The target is an SRPBCC domain-containing protein from Actinomycetes.

Target sequence: MNSLTKTFSVDRTPEEAFRAITNVRGWWSGEIEGGTETLGDEFTYRVQDIHYSKFRITELVPAKKVSWLVLDSYLSFIHDKEEWTGTTVNFELFERDGRTQLSFTHEGLLPAHECFDVCSDAWGEYINGSLRQLITTGSGLPNSYERDEVIEGVRARESRL

Starting binder: MSLEERVEEVLEEFLEFLREHGLIHEYYQMQMAYMGMKVDGESPEDILEMLEELYERFERRYQ

Structure prediction before any mutation:
């Protein structure tokens, strides 16, 4: 019964990590629409018609915490398509021994939920891979419209009949 | 080995390939597509054909 949690540590300041977290276009998707850096901002994440999520920044404590409430969601690849709605995404920063620890939690997404394994794996790649890389190197691995080849390949096959 | 076991084997190989090359979005897209095909009741034969086509295409590009 554990909430989805990802953690890592870096040799960067909490201020640098915080700035990277709020630069959502730099690590999650270049196609994010809306504001991502100010309390009360609302933004959307979309992968064609198969994943849609809308967020509001509900907590923003410089160099310490960022929280997003999921206002709306549609995950076409599972039966409970609105499974993320009402859940909360949290980023917390702590200083330990001259390093910064980042703790990511998707609160309310539980092992019994249909998408948990896929979503946990994907969050692991974005948080421990892309976001960590953005913090440490200045360049993440965000999604872009030009990288929809897997989805496009599946659709092309379906359209043949 | 059953056809479904073969599908899972190819899927795991392709997902690992994507992860190793830093192709995070393709990784997530592939997982979503696979789940969607399962929810839609796609046959293991059709799923395997799609996986092999995509994996072969990515191998050519990133080798």

All structures and changes in binding described here are predictions, not measurements.

Is H25V expected to enhance or reduce affinity? In the binder's second helix, H25 rests against target N143 and R147.

Result: Expected to reduce it, so the starting design remains the current lead. Valine only grazes N143, and neighbouring binder I24 loses target Y126 and L141. A short, branched side chain probably fits this polar spot poorly.

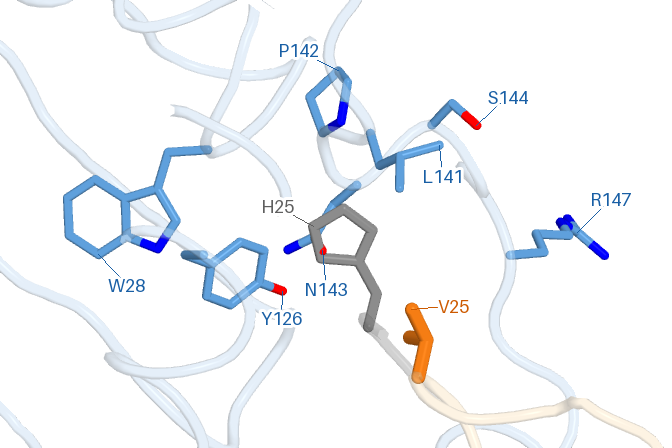
H25V near target N143 and R147, with the old side chain gray, the new one orange and target residues blue. Each close-up shows one of several predicted models, with close polar atoms joined by dashes; only those that persist from model to model count as bonds in the text.

Consider H25G, E26Q and Q29L together. Do they raise, lower or preserve predicted binding? Beside H25, binder E26 forms a salt bridge with target R147, while Q29 hydrogen-bonds to D148 and the R147 backbone.

Result: They lower it, and are dropped. Glycine makes only faint contact, glutamine hydrogen-bonds to target D148, and leucine finds a greasy patch including V47, I50 and I151. Losing the links to R147 may outweigh these gains, though no single change can be blamed.

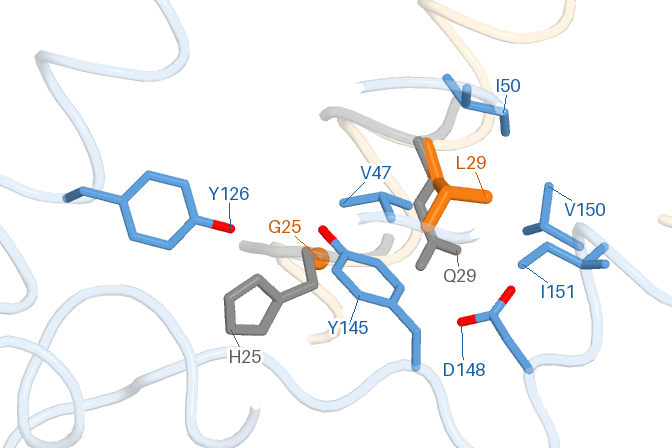
Q29L and H25G with target V47, I50, Y126 and I151.

Does the L54V variant gain or lose predicted affinity? Binder L54, in the third helix, leans on target V150.

Result: It loses affinity. Valine touches target G153 instead, and binder R57 loses its salt bridge to E149. Leucine's extra reach probably helps seat this helix, and it stays.

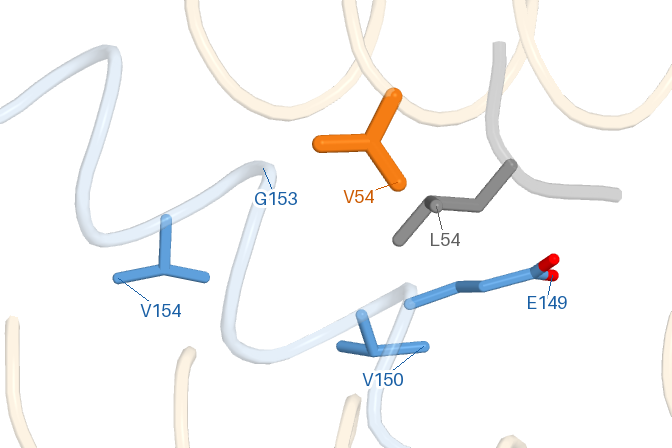
L54V beside target V150 and G153.

What is the predicted effect of I24T, E26Y and R57E? Binder I24 touches target E125, Y126, S130 and L141, while E26 and R57 pair with target R147 and E149, respectively.

Result: Negative, so the current lead stands. Threonine just brushes target E125, tyrosine lies against D148 and I151, and glutamate meets V150. Both salt bridges vanish and the binder shifts, losing the hydrogen bond from its Y28 to target H51. Shedding hydrophobic contact and charge pairing together is probably too costly.

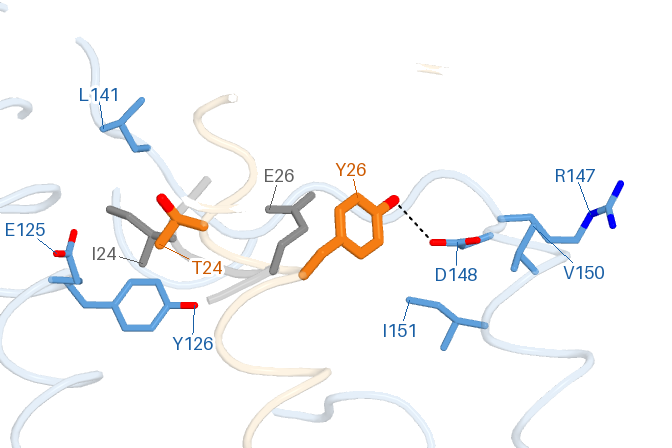
E26Y and I24T with target E125, Y126, R147 and D148.

Is V39K expected to enhance or reduce affinity? Near the end of the second helix, binder V39 touches I78 and H79 in a target loop.

Result: Expected to enhance it, making this the current lead. Lysine keeps those contacts and adds target F77, despite bringing a positive charge near target K81. Its long stem may cover the loop while its charged tip stays in water.

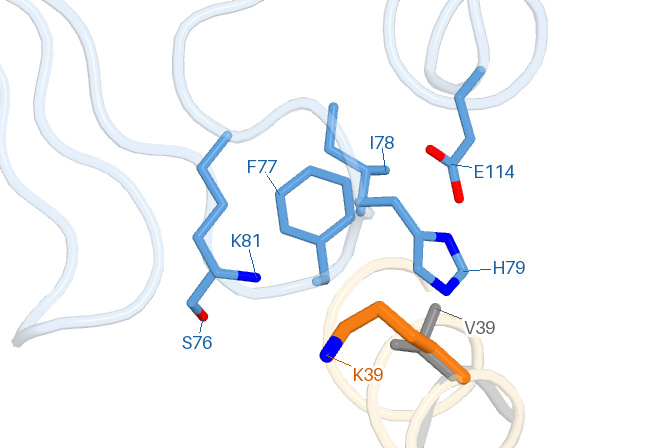
V39K beside target F77, I78, H79 and K81.

Consider I24P. Does it raise, lower or preserve predicted binding? Binder I24 sits at the start of the second helix, against target E125, Y126, S130 and L141.

Result: It raises it, and joins V39K in the current lead. Proline gives up S130 but holds the rest. It often suits a helix's first turn, so it may steady the backbone while still offering Y126 and L141 a nonpolar surface.

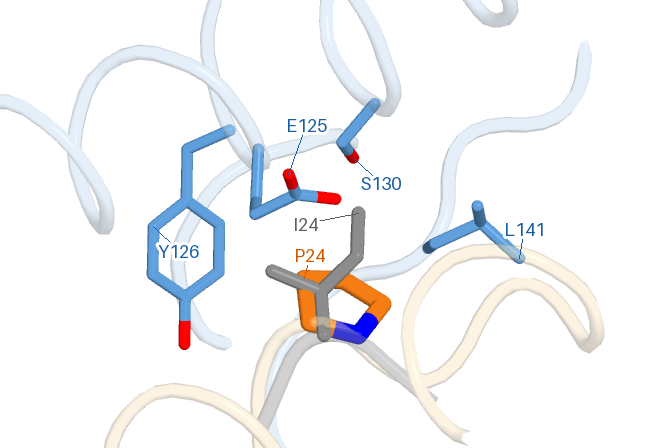
I24P with target E125, Y126, S130 and L141.

Does E26Y on its own gain or lose predicted affinity? Binder E26 still pairs with target R147 and touches V150.

Result: It loses affinity and is set aside. Tyrosine keeps V150 but cannot form the salt bridge, and binder H25 and Q29 also lose contacts with R147. The glutamate probably helps hold that arginine within their reach.

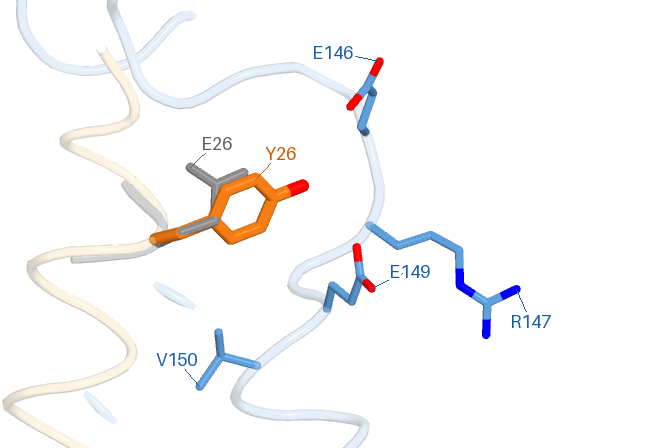
E26Y near target R147 and V150.

What is the predicted effect of H25G, Y27R and Q29L? In the current lead, binder H25 hydrogen-bonds to target N143, D148 and the R147 backbone. Binder Y27 lies against target D121 and E125, and Q29 bonds to the backbone of R147, V150 and I151.

Result: Positive, and all three are carried forward. The glycine backbone hydrogen-bonds to target Y126, arginine forms a salt bridge with D121, and leucine rests on I151. Arginine suits that acidic patch, and glycine may allow a closer approach, but the credit belongs to the group. H25G and Q29L fared worse alongside E26Q in the starting design, so context seems to matter.

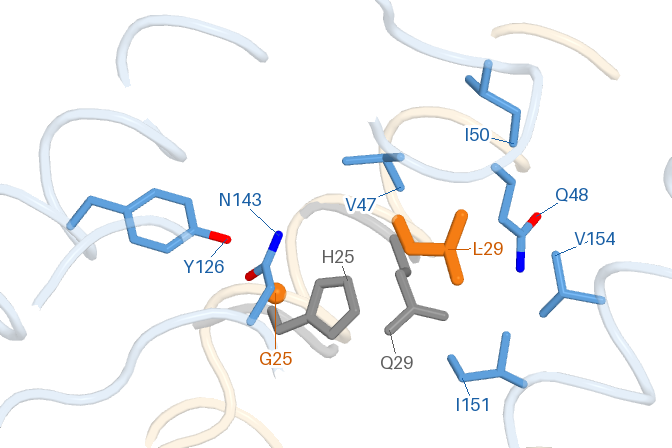
Q29L and H25G with target Y126, N143 and I151.

Are R27K, D40M and E49W expected to enhance or reduce affinity? Binder R27 pairs with target D121, D40 has no lasting target contact, and E49, in the third helix, pairs with target R157.

Result: Expected to reduce it, so none is kept. Lysine bridges target D121 and E125, though binder R19 loses its own bridge to E125. Methionine finds no partner, and tryptophan trades the R157 pairing for contact with target R160. New salt bridges also form elsewhere, so the contacts offer no clear explanation.

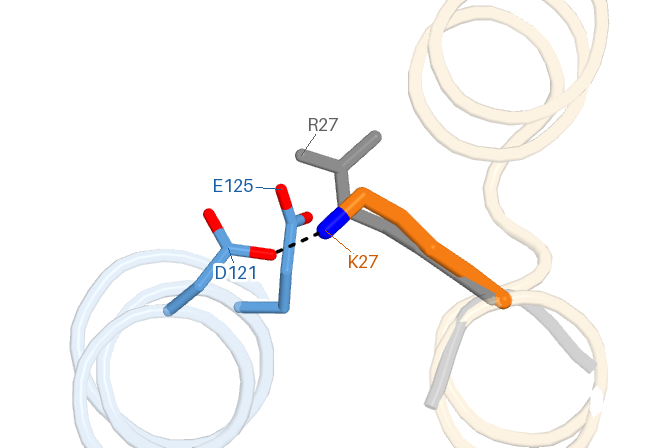
R27K beside target D121 and E125.

Consider M35A. Does it raise, lower or preserve predicted binding? Binder M35 reaches from the second helix to target F77, I78, E114 and V118.

Result: It roughly preserves it, and the current lead is unchanged. Alanine retains only F77, which suggests that methionine's other contacts add little.

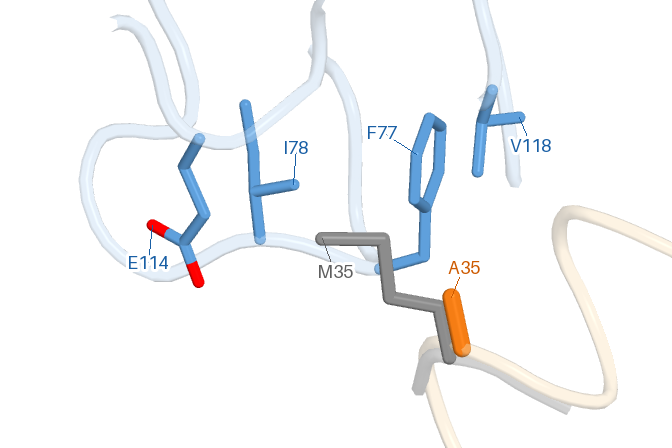
M35A with target F77, I78, E114 and V118.

Does M35V gain or lose predicted affinity? This puts a branched side chain in place of the same methionine, which spans target F77, I78, E114 and V118.

Result: Neither; it is about level, and methionine stays. Valine also touches just F77, so the site appears tolerant of nonpolar side chains of different sizes.

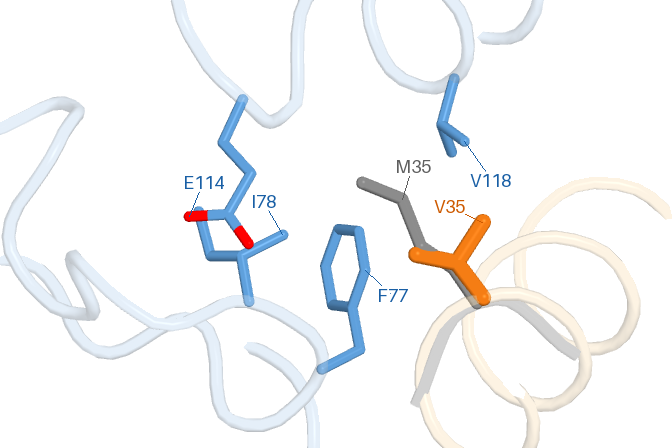
M35V with target F77, I78, E114 and V118.

What is the predicted effect of L29K? Binder L29 rests on target I151.

Result: Negative, so leucine remains. Lysine touches target V47, V150 and I151 and forms a salt bridge with D148. That bridge may not repay the cost of drawing a charge out of water into such greasy surroundings.

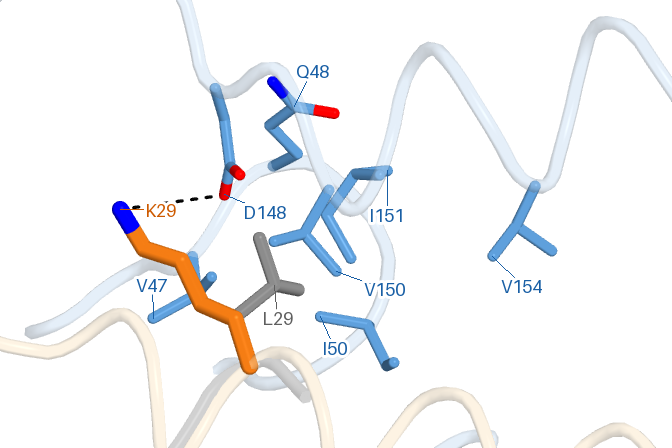
L29K among target V47, D148, V150 and I151.

Is K39L expected to enhance or reduce affinity? Binder K39 lies along target F77, I78 and H79, close to K81.

Result: Expected to reduce it, and lysine stays. Leucine removes the like-charge pairing but misses F77, as valine did. Reach seems to matter more here than greasiness.

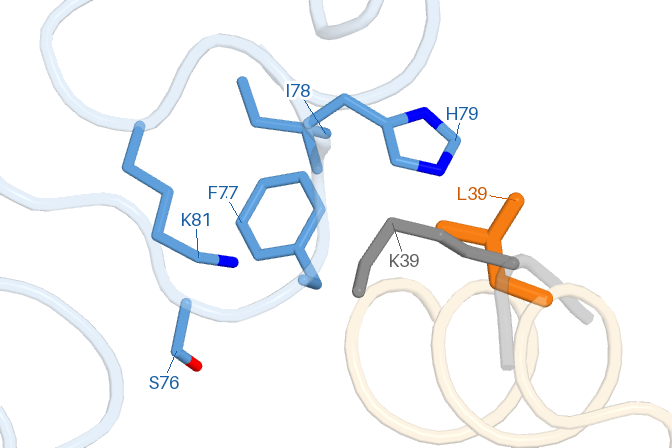
K39L beside target F77, I78, H79 and K81.

Consider Y28F. Does it raise, lower or preserve predicted binding? Binder Y28 nestles against target H51, V118 and A122 and hydrogen-bonds to H51.

Result: It lowers it, and is dropped. Phenylalanine keeps the same ring contacts but lacks the hydroxyl, pointing to the H51 hydrogen bond as the likely difference.

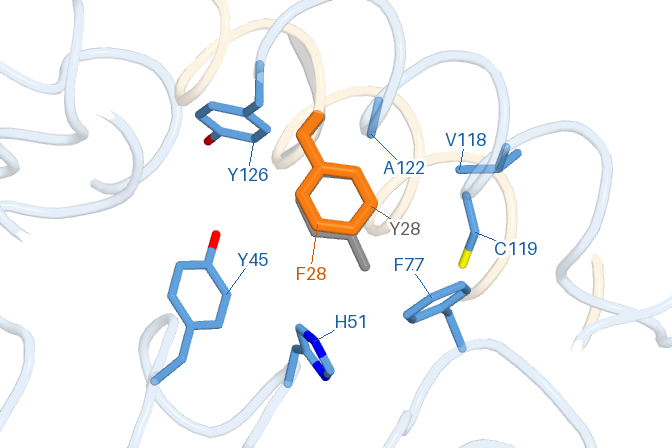
Y28F among target H51, V118 and A122.

Do R27M, Y28L and M30A together gain or lose predicted affinity? Binder R27 pairs with target D121, Y28 holds H51, V118 and A122, and M30 has no regular target partner.

Result: They lose a great deal, and the current lead stands. Methionine touches target E125 without a salt bridge, leucine only skims Y45, A122 and Y126, and alanine meets nothing. Losing the ring, its hydrogen bond and the neighbouring charge pair probably undermines the interface, though the costs cannot be separated.

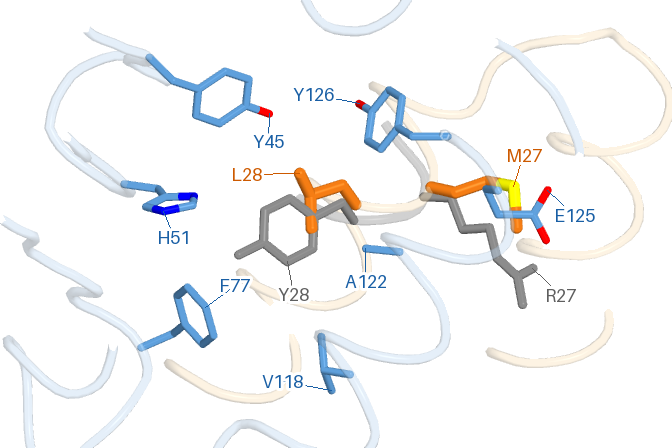
Y28L and R27M with target H51, A122, E125 and Y126.

What is the predicted effect of M37F? Binder M37, in the second helix, makes no consistent contact with the target.

Result: Roughly neutral, so it is not adopted. Phenylalanine reaches target R157, but this contact may be too exposed to add much.

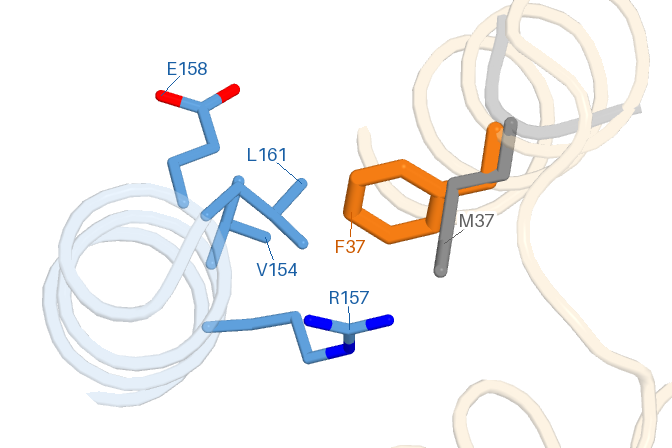
M37F near target V154, R157 and L161.

Are A33K, D46E and F58Y expected to enhance or reduce affinity? Binder A33 touches target V154, while in the third helix D46 grazes target R157 and F58 rests on V150.

Result: Expected to do neither, and they are not kept. Lysine swaps V154 for a salt bridge with target E158, glutamate has no lasting partner, and tyrosine touches V150 and I151. Small gains and losses may cancel.

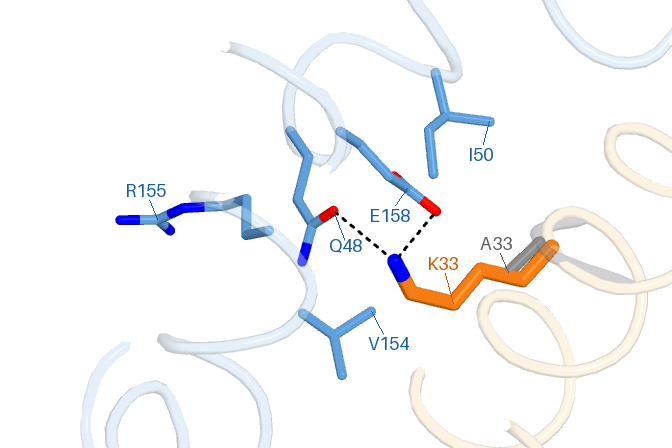
A33K with target V154 and E158.

The best design comes from the eighth step and carries I24P, H25G, Y27R, Q29L and V39K. It is predicted to bind far better than the starting design, with a confidently modelled interface.

Final binder: MSLEERVEEVLEEFLEFLREHGLPGERYLMQMAYMGMKKDGESPEDILEMLEELYERFERRYQ

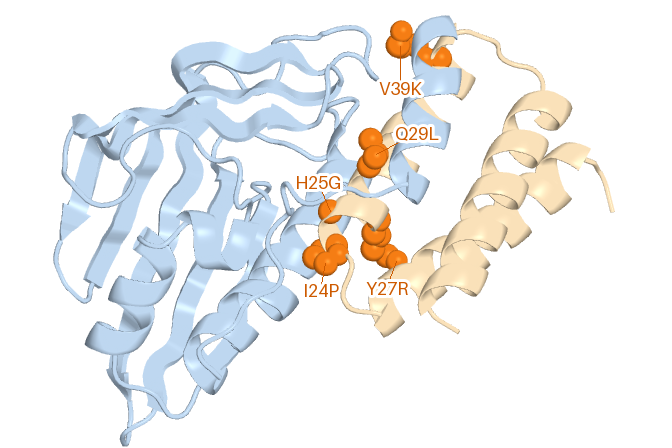
The whole final complex, with the target pale blue, the binder pale orange and side chains that differ from the start as orange spheres.

The predictions favor an interface carried by the binder's second helix. Position 28 wants tyrosine, with its ring against target V118 and A122 and its hydroxyl bonded to H51. Position 24 suits proline against target Y126 and L141, and position 39 suits a long lysine that reaches F77. Glycine at 25, arginine at 27 facing target D121, and leucine at 29 against I151 are favored as a set. Binder Q31 and M32 also make central contacts, though neither was varied.

In the third helix, the predictions favor keeping leucine at 54 against target V150. Position 35 accepts smaller nonpolar residues, and phenylalanine at 37 brings no clear gain. The changes to avoid are removing the hydroxyl or ring at 28, placing lysine at 29, using valine at 25 or 54, and putting a shorter greasy residue at 39. Tyrosine at 26 was also disfavored while E26 paired with target R147, although that salt bridge is absent from the final model.